# Changing an antibody against a DUF1127 protein, round by round

The target is a DUF1127 domain-containing protein from Rhodobacterales: MAHVISTAHSTQSLTARIRAAVASLADSWGKAREFQRTYNELDALSDHELSDIGVRRDDIADLSRRHVYG

The starting binder is an antibody Fv: VH: EVQLVESGGGLVKPGGSLRLSCAASGFTFSDYYMHWVRQTPEKRLEWVATILPGLNLEYFPDSVKGRFTISRDNAKNSLYLQMNSLRAEDTAVYYCARRAKRELLSEDNQYFVWGQGTTVTVSS VL: DIVMTQTPLSLSVTPGQPASISCKSSQRLVDSDGDNLLNWYLQKPGQSPQLLIYYASTRASGVPDRFSGSGSGTDFTLKISRVEAEDVGVYYCMQTYSLPWTFGGGTKVEIK

Structure prediction before any mutation:
Amino acid sequence: MAHVISTAHSTQSLTARIRAAVASLADSWGKAREFQRTYNELDALSDHELSDIGVRRDDIADLSRRHVYG
Amino acid sequence: EVQLVESGGGLVKPGGSLRLSCAASGFTFSDYYMHWVRQTPEKRLEWVATILPGLNLEYFPDSVKGRFTISRDNAKNSLYLQMNSLRAEDTAVYYCARRAKRELLSEDNQYFVWGQGTTVTVSS
Amino acid sequence: DIVMTQTPLSLSVTPGQPASISCKSSQRLVDSDGDNLLNWYLQKPGQSPQLLIYYASTRASGVPDRFSGSGSGTDFTLKISRVEAEDVGVYYCMQTYSLPWTFGGGTKVEIK
Repeated sequence: MAHVISTAHSTQSLTARIRAAVASLADSWGKAREFQRTYNELDALSDHELSDIGVRRDDIADLSRRHVYG
Repeated sequence: EVQLVESGGGLVKPGGSLRLSCAASGFTFSDYYMHWVRQTPEKRLEWVATILPGLNLEYFPDSVKGRFTISRDNAKNSLYLQMNSLRAEDTAVYYCARRAKRELLSEDNQYFVWGQGTTVTVSS
Repeated sequence: DIVMTQTPLSLSVTPGQPASISCKSSQRLVDSDGDNLLNWYLQKPGQSPQLLIYYASTRASGVPDRFSGSGSGTDFTLKISRVEAEDVGVYYCMQTYSLPWTFGGGTKVEIK
């Protein structure tokens, strides 16, 4: 009885670990897409438009990273 | 005439939340950069939040990042500031502000327009 | 963060006399077009701030020509050629060159 319960518990724990790993990968891919979109949107702005919002073109990567990742 | 009218201020305990609103009129709201700026009891002015027109991008100084959220509803010509986990140092008059894009500057178009302000007091 | 330093903290002026307010930034505020991204605001008693000068020297619509801004790079000056009673309040400089946007500490102008 205890060994069967332990085996079933281990199976659920492994399933939970796999599900967590998949969710983590999906989250990482979502953040990477959002970073690229944010970067592309800022990079497509003219120097005048960037200046209007207080952003230097050299800072777009850092700003995009902070927007997505904190 | 350009008008910005803030509301939603009040007294709140530390750790509490408030949602500020800014009703805008007299301009094409969706075309403008919108901001929140606050004035502390010591009369210092601090930028609090920016939201870009046409982009889903929000920017905050470190002092409020993670606690405040800015949003806009272009259909209602309204700007919002959701303030969570409020602290005593968040006590201030909060101003809604509009900033013109460089290409929109003219004698008839004001570069930077402030609202009337709404008072937020955070104390026990 | 760009530090904005205003001097003096307060100024008592006889009506009709000139006044001058200094604002210094810890970094240059010149963009790629050569514009200095420095604004001046006046907050009259009981009112919200109102824009006086943008791009260091351009007067906002409706601002009297007795107000003038000058300077470039890191050193900026607001001048009032003849102070009037309606000019009483607190003057602030603000940089919009880079986030976070920062303000000077303010200069209180009074009539003596």

HC and LC mark the binder's heavy and light chains, each numbered sequentially.

The target site is largely helical. It mixes hydrophobic residues (L42, L45, I53, V55, L63) with acids (E41, E49, D52), arginines (R37, R56, R66) and histidines (H48, H67).

All structures and outcomes here are computed, not measured. The starting binder cannot be placed reliably on the target, so its contacts are unknown.

## Round 1: HC L to T at position 57, LC Y to M at position 55

The predicted effect of HC T57 and LC M55 on binding, judged against the start, is a reduction. CDR-H2 loses hydrophobic surface and CDR-L2 loses a ring, but without a reliable pose the cause stays open.

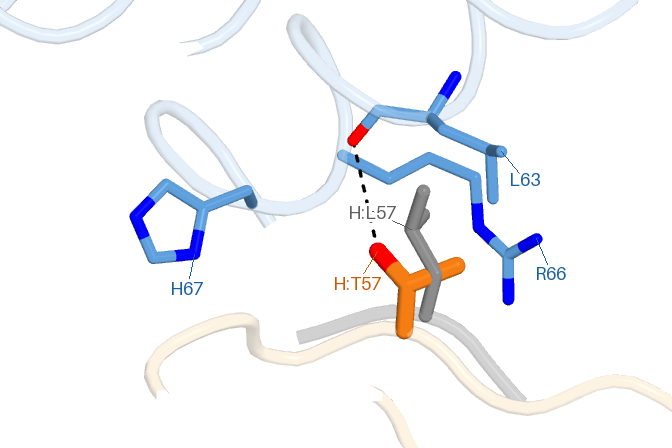
HC L (gray) to T (orange) at position 57, with target L63, R66 and H67 (blue) and the old binder overlaid on the new pose. The close-ups each come from a single predicted structure, whose polar contacts are dashed; the text goes by what most predictions agree on, which may be fewer bonds.

## Round 2: HC Y to K at position 33, HC K to N at position 101

Once HC K33 and N101 are in the sequence, predicted affinity is lower. CDR-H1 trades a ring for a positive charge, while CDR-H3 gives up a charge. No trustworthy contacts explain the drop.

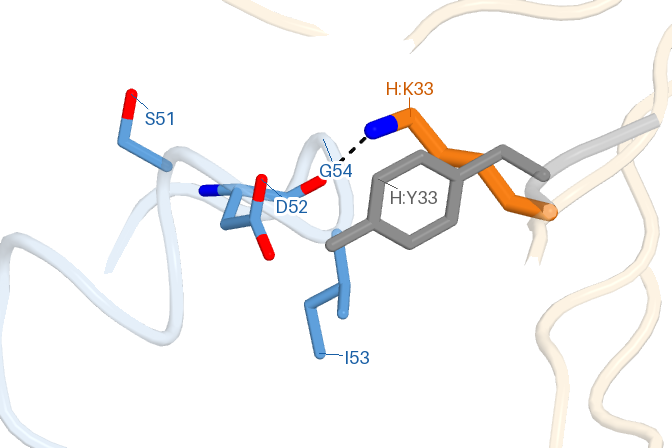
HC Y to K at position 33, overlaid on the new pose, with target S51, D52, I53 and G54.

## Round 3: HC Y to F at position 59, LC L to Y at position 99

With HC F59 and LC Y99, the binder is predicted to be on par with the start. Both positions, in CDR-H2 and CDR-L3, keep bulky side chains, which may be why. Neither change is kept.

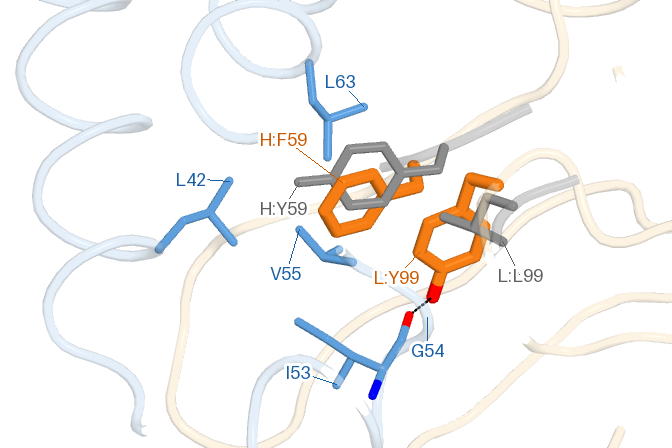
LC L to Y at position 99 and HC Y to F at position 59, with target L42, I53, V55 and L63.

## Round 4: HC K to N at position 101, LC D to K at position 33

HC N101 with LC K33 makes for a worse predicted binder. CDR-H3 again loses a positive charge, and a CDR-L1 charge is reversed. The pose is too uncertain to say which matters.

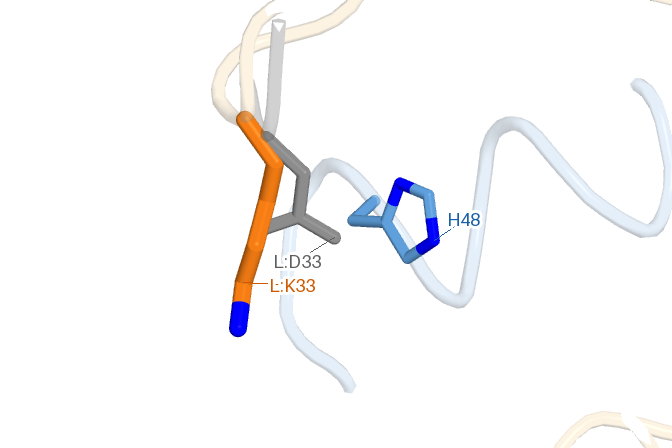
LC D to K at position 33, overlaid on the new pose, with target H48.

## Round 5: HC Y to K at position 59, LC T to N at position 96

Given HC K59 and LC N96, the variant is expected to fall short of the start in binding. Set beside round 3, this hints that HC position 59 prefers a ring to a charge, though the CDR-L3 change may contribute.

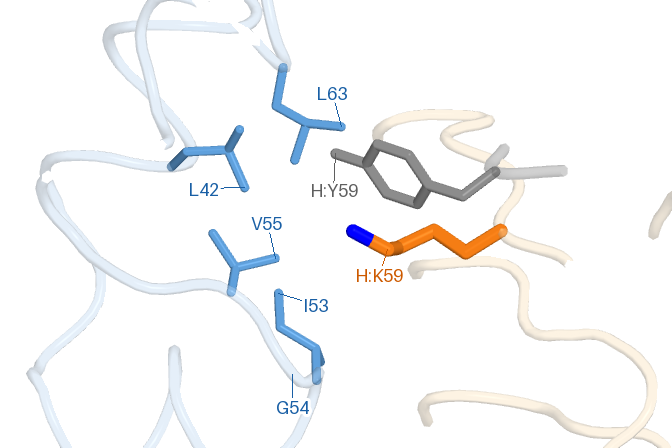
HC Y to K at position 59, with target L42, I53, V55 and L63.

## Round 6: HC Y to R at position 33, HC L to S at position 57

In modelled binding, the variant with HC R33 and S57 is impaired. CDR-H1 and CDR-H2 both become more polar, perhaps leaving less surface to bury, but the pose remains unresolved.

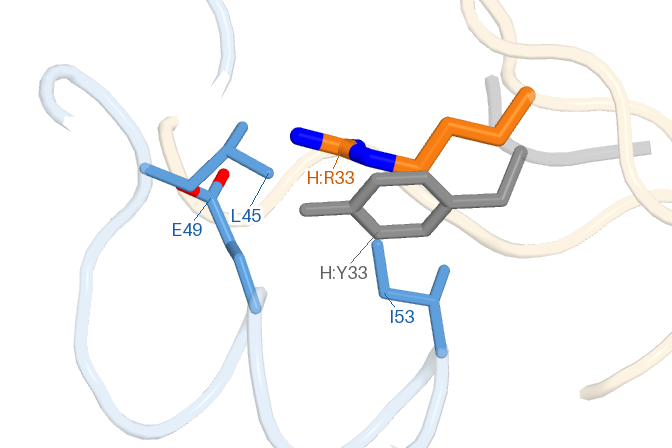
HC Y to R at position 33, overlaid on the new pose, with target L45, E49 and I53.

## Round 7: HC Y to E at position 33, HC E to K at position 58

The computed effect of HC E33 and K58 is a reduction in binding. Pairs placing either charge at HC position 33 have now lost, suggesting that the tyrosine itself matters.

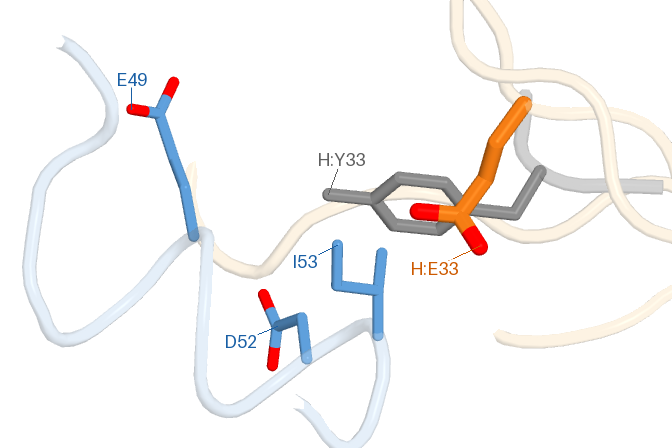
HC Y to E at position 33, with target E49, D52 and I53.

## Round 8: HC R to G at position 99, LC L to Q at position 37

Once HC G99 and LC Q37 are in place, expected affinity is lower. Glycine removes a charged side chain and may loosen CDR-H3, while glutamine makes CDR-L1 more polar. No dependable pose separates these effects.

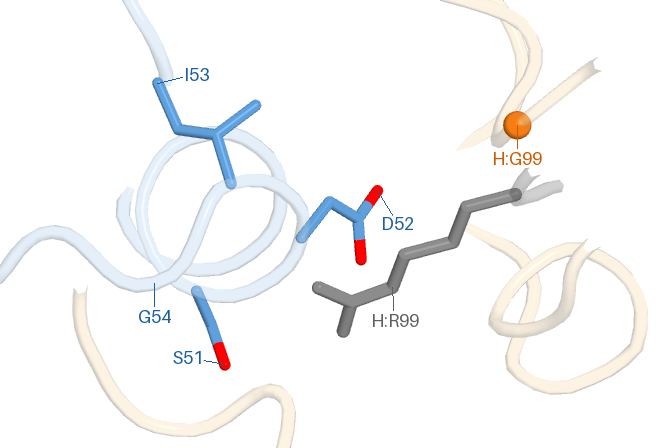
HC R to G at position 99, with target S51, D52, I53 and G54.

## Round 9: HC N to Q at position 56, HC Y to M at position 59

HC Q56 and M59 leave predicted binding level with the start, which remains the best design so far. Contacts are still unknown, but HC position 59 may need hydrophobic character more than a ring.

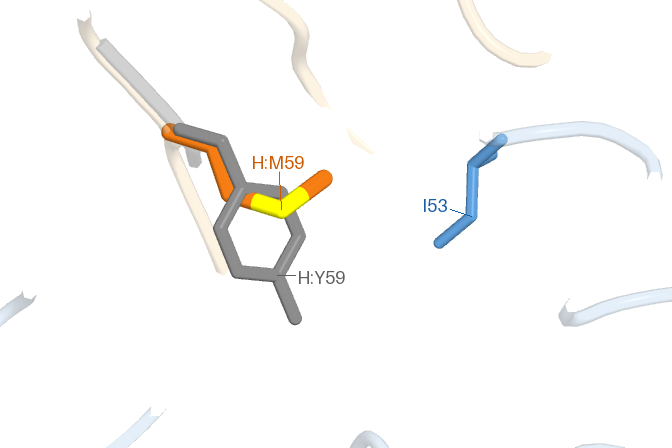
HC Y to M at position 59, overlaid on the new pose, with target I53.

## Round 10: HC L to I at position 55, HC L to F at position 57

HC I55 with F57 makes for a better predicted binder, and both carry forward. A credible pose now appears. In CDR-H2, I55 rests against target L45, and F57 sits among target T38, L42, L63 and H67.

A broad ring plausibly fills this largely hydrophobic patch better than leucine, although the gain belongs to the pair.

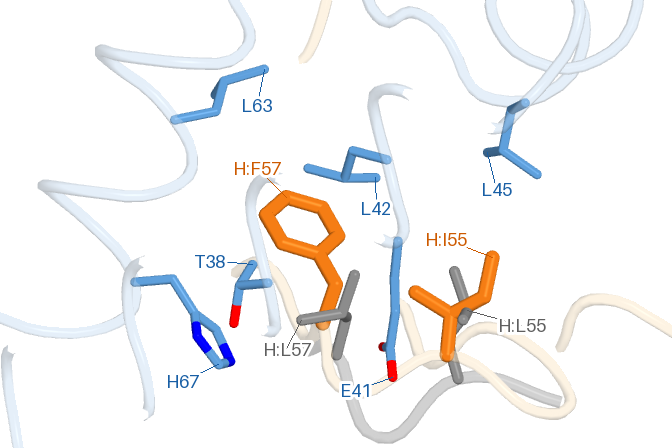
HC L to F at position 57 and L to I at position 55, with target T38, L42, L45, L63 and H67.

## Round 11: HC F to W at position 57, LC T to N at position 96

Given HC W57 and LC N96, the variant is expected to equal the best design so far in binding. Tryptophan keeps the phenylalanine's partners and adds target V55. LC position 96 only grazes target S51 and G54, before and after.

Elsewhere, gains and losses may cancel. HC N56, for example, gains a backbone hydrogen bond to target H67 but lets go of R37 and T38. Neither change is kept.

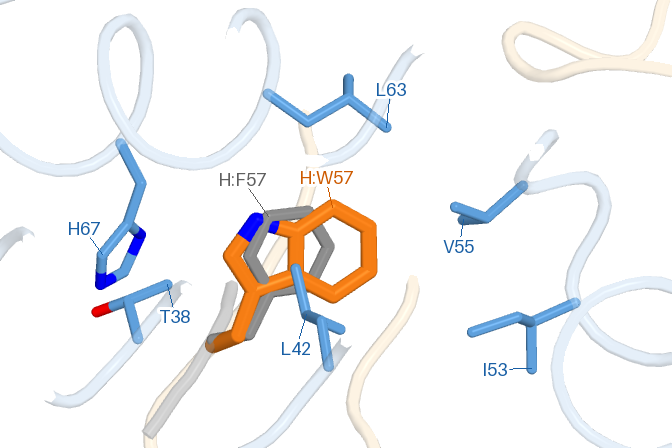
HC F to W at position 57, with target T38, L42, V55, L63 and H67.

## Round 12: HC L to V at position 52, HC E to T at position 58

Predicted binding improves with HC V52 and T58, and both are kept. Valine touches target I53, as leucine did. Threonine retains the backbone hydrogen bond to target H67 but lacks the glutamate's side-chain bond.

The benefit may be indirect, with smaller side chains letting the loops resettle. HC Y33 gains a hydrogen bond to target D52, and HC N56 a backbone one to H67, while CDR-H2 gives up contacts with target T38 and L45.

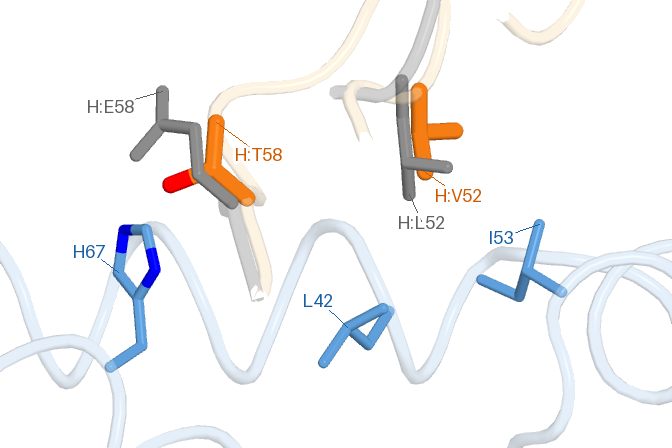
HC E to T at position 58 and L to V at position 52, with target L42, I53 and H67.

## Round 13: HC Y to R at position 59, LC W to E at position 101

The predicted effect of HC R59 and LC E101, judged against the best design so far, is a large reduction in binding. Beforehand, HC Y59 lies against target L63 and R66, and LC W101 in CDR-L3 covers target I53. Afterwards, no reliable pose remains.

Arginine may repel target R66, and glutamate is a poor partner for isoleucine. Either could account for the loss.

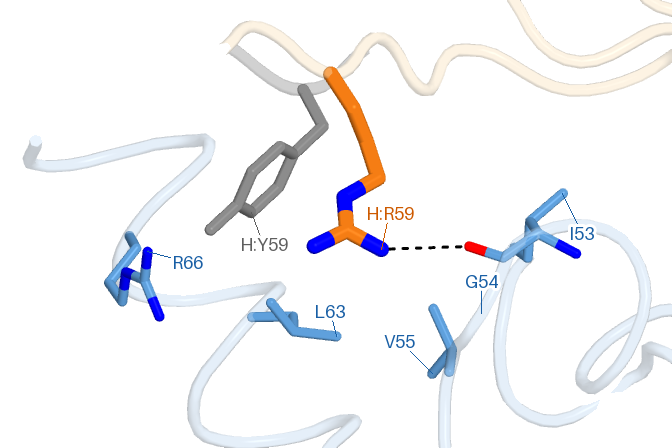
HC Y to R at position 59, with target I53, V55, L63 and R66.

## Round 14: HC Y to W at position 33, LC S to Q at position 98

Once HC W33 and LC Q98 are in, computed affinity is lower. Tryptophan still contacts target D52 and I53 and reaches E49, but the tyrosine's hydrogen bond to D52 disappears. LC position 98 merely brushes target G54, and now D59, so the missing bond is a plausible cause.

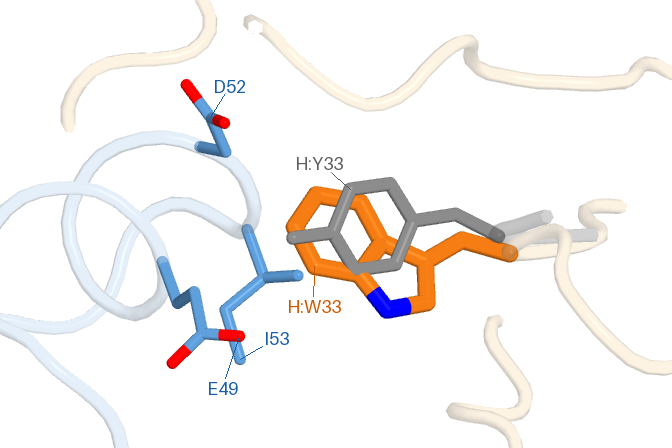
HC Y to W at position 33, with target E49, D52 and I53.

## Round 15: HC Y to R at position 33, LC T to S at position 96

With HC R33 and LC S96, the binder is predicted to be poorer than the best design so far. Arginine keeps target I53 but loses both the packing and the hydrogen bond with D52. HC R99 also stops packing against D52, and LC position 96 stays marginal.

New CDR-H2 contacts with target T38 and V55 apparently cannot compensate. A nearby acid does not guarantee arginine a salt bridge.

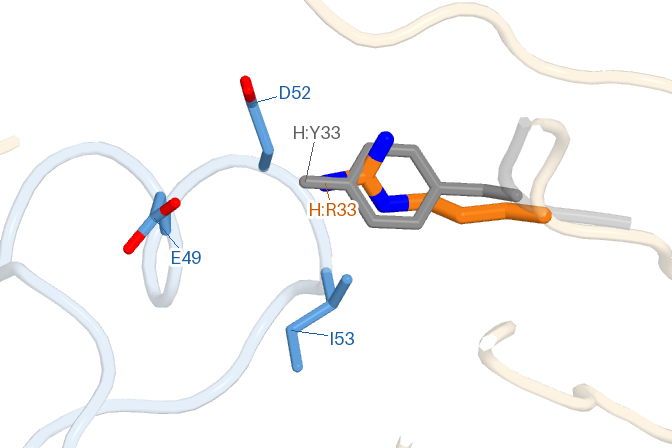
HC Y to R at position 33, with target E49, D52 and I53.

## Round 16: HC N to H at position 56, HC F to W at position 57

HC H56 with W57 makes for a better modelled binder, and both carry forward. Histidine drops the asparagine's hydrogen bonds to target E34 and H67, keeps R37 and the backbone bond to E41, and adds packing and a side-chain hydrogen bond with E41. Tryptophan retains target L42 and H67, leaves L63, and gains T38, I53 and V55.

HC W57 was part of a neutral pair in round 11, so the gain may come from the histidine or from the ring's new surroundings.

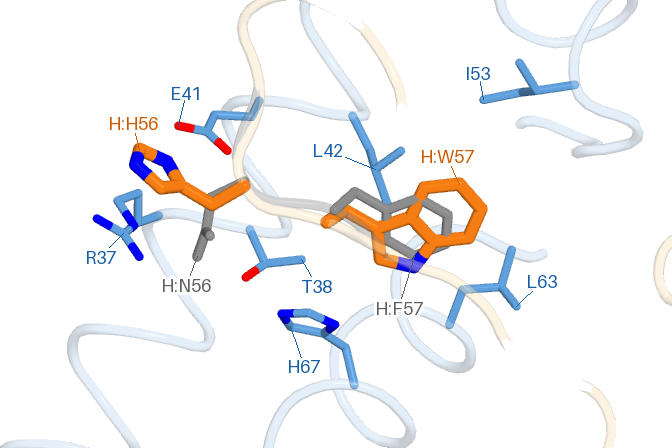
HC F to W at position 57 and N to H at position 56, with target R37, T38, E41, L42, I53 and H67.

## Round 17: HC I to F at position 55, LC D to E at position 33

Given HC F55 and LC E33, binding is expected to fall far short of the best design so far. Phenylalanine adds target L42 and L45 to the isoleucine's contact with E41. LC E33 touches target H48 but loses the aspartate's hydrogen bond to it.

HC W57 also loses its packing with target I53, HC R99 its packing with D52, and HC K101 its salt bridge with E49. The larger side chains may push the interface out of register.

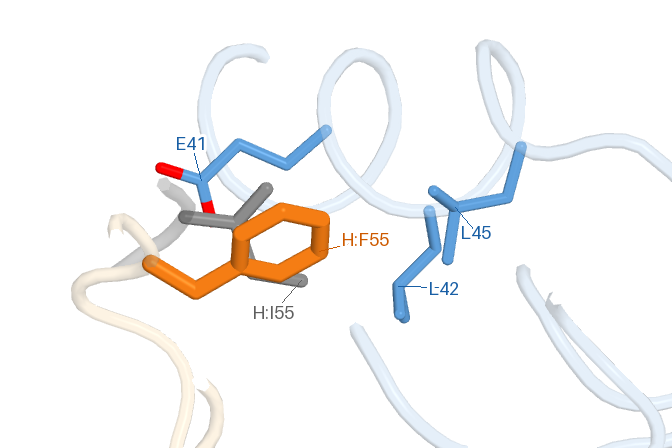
HC I to F at position 55, with target E41, L42 and L45.

## What this target wants

The best design overall comes from round 16: VH: EVQLVESGGGLVKPGGSLRLSCAASGFTFSDYYMHWVRQTPEKRLEWVATIVPGIHWTYFPDSVKGRFTISRDNAKNSLYLQMNSLRAEDTAVYYCARRAKRELLSEDNQYFVWGQGTTVTVSS VL: DIVMTQTPLSLSVTPGQPASISCKSSQRLVDSDGDNLLNWYLQKPGQSPQLLIYYASTRASGVPDRFSGSGSGTDFTLKISRVEAEDVGVYYCMQTYSLPWTFGGGTKVEIK

It differs from the start only in CDR-H2, carrying HC V52, I55, H56, W57 and T58. Its predicted binding is far better, with moderate confidence in the modelled interface.

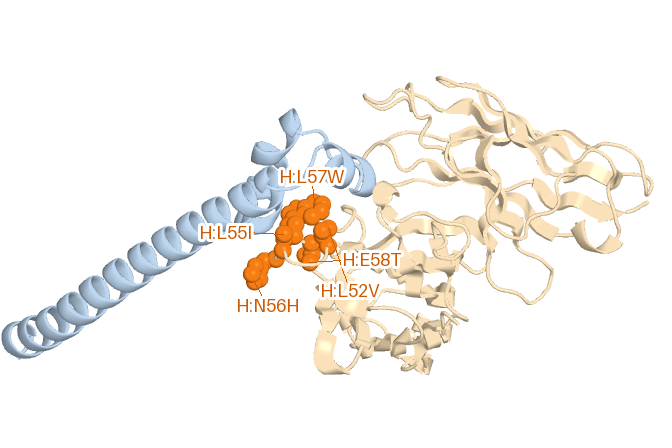
The final complex, with the target pale blue, the binder pale orange and changed side chains as orange spheres.

The predictions favor a large aromatic at HC position 57, against the patch around target L42 and V55, beside a hydrogen-bonding HC H56 for target E41. They favor hydrophobic cover for target I53 from HC V52, LC L99 and LC W101, and an uncharged, bulky side chain at HC position 59.

On the polar side, tyrosine suits HC position 33 because it can both pack and hydrogen bond with target D52. In the model, HC R99 and R102 form salt bridges with that same acid, HC K101 with target E49, and framework HC D62 with target R66. LC D33 hydrogen bonds to target H48.

Changes come in pairs throughout, so individual preferences remain inferences. The predictions argue against replacing HC Y33, putting charge at HC position 59 or LC position 101, stripping positive charges from CDR-H3, placing a small polar residue at HC position 57, or enlarging HC I55 and LC D33 together.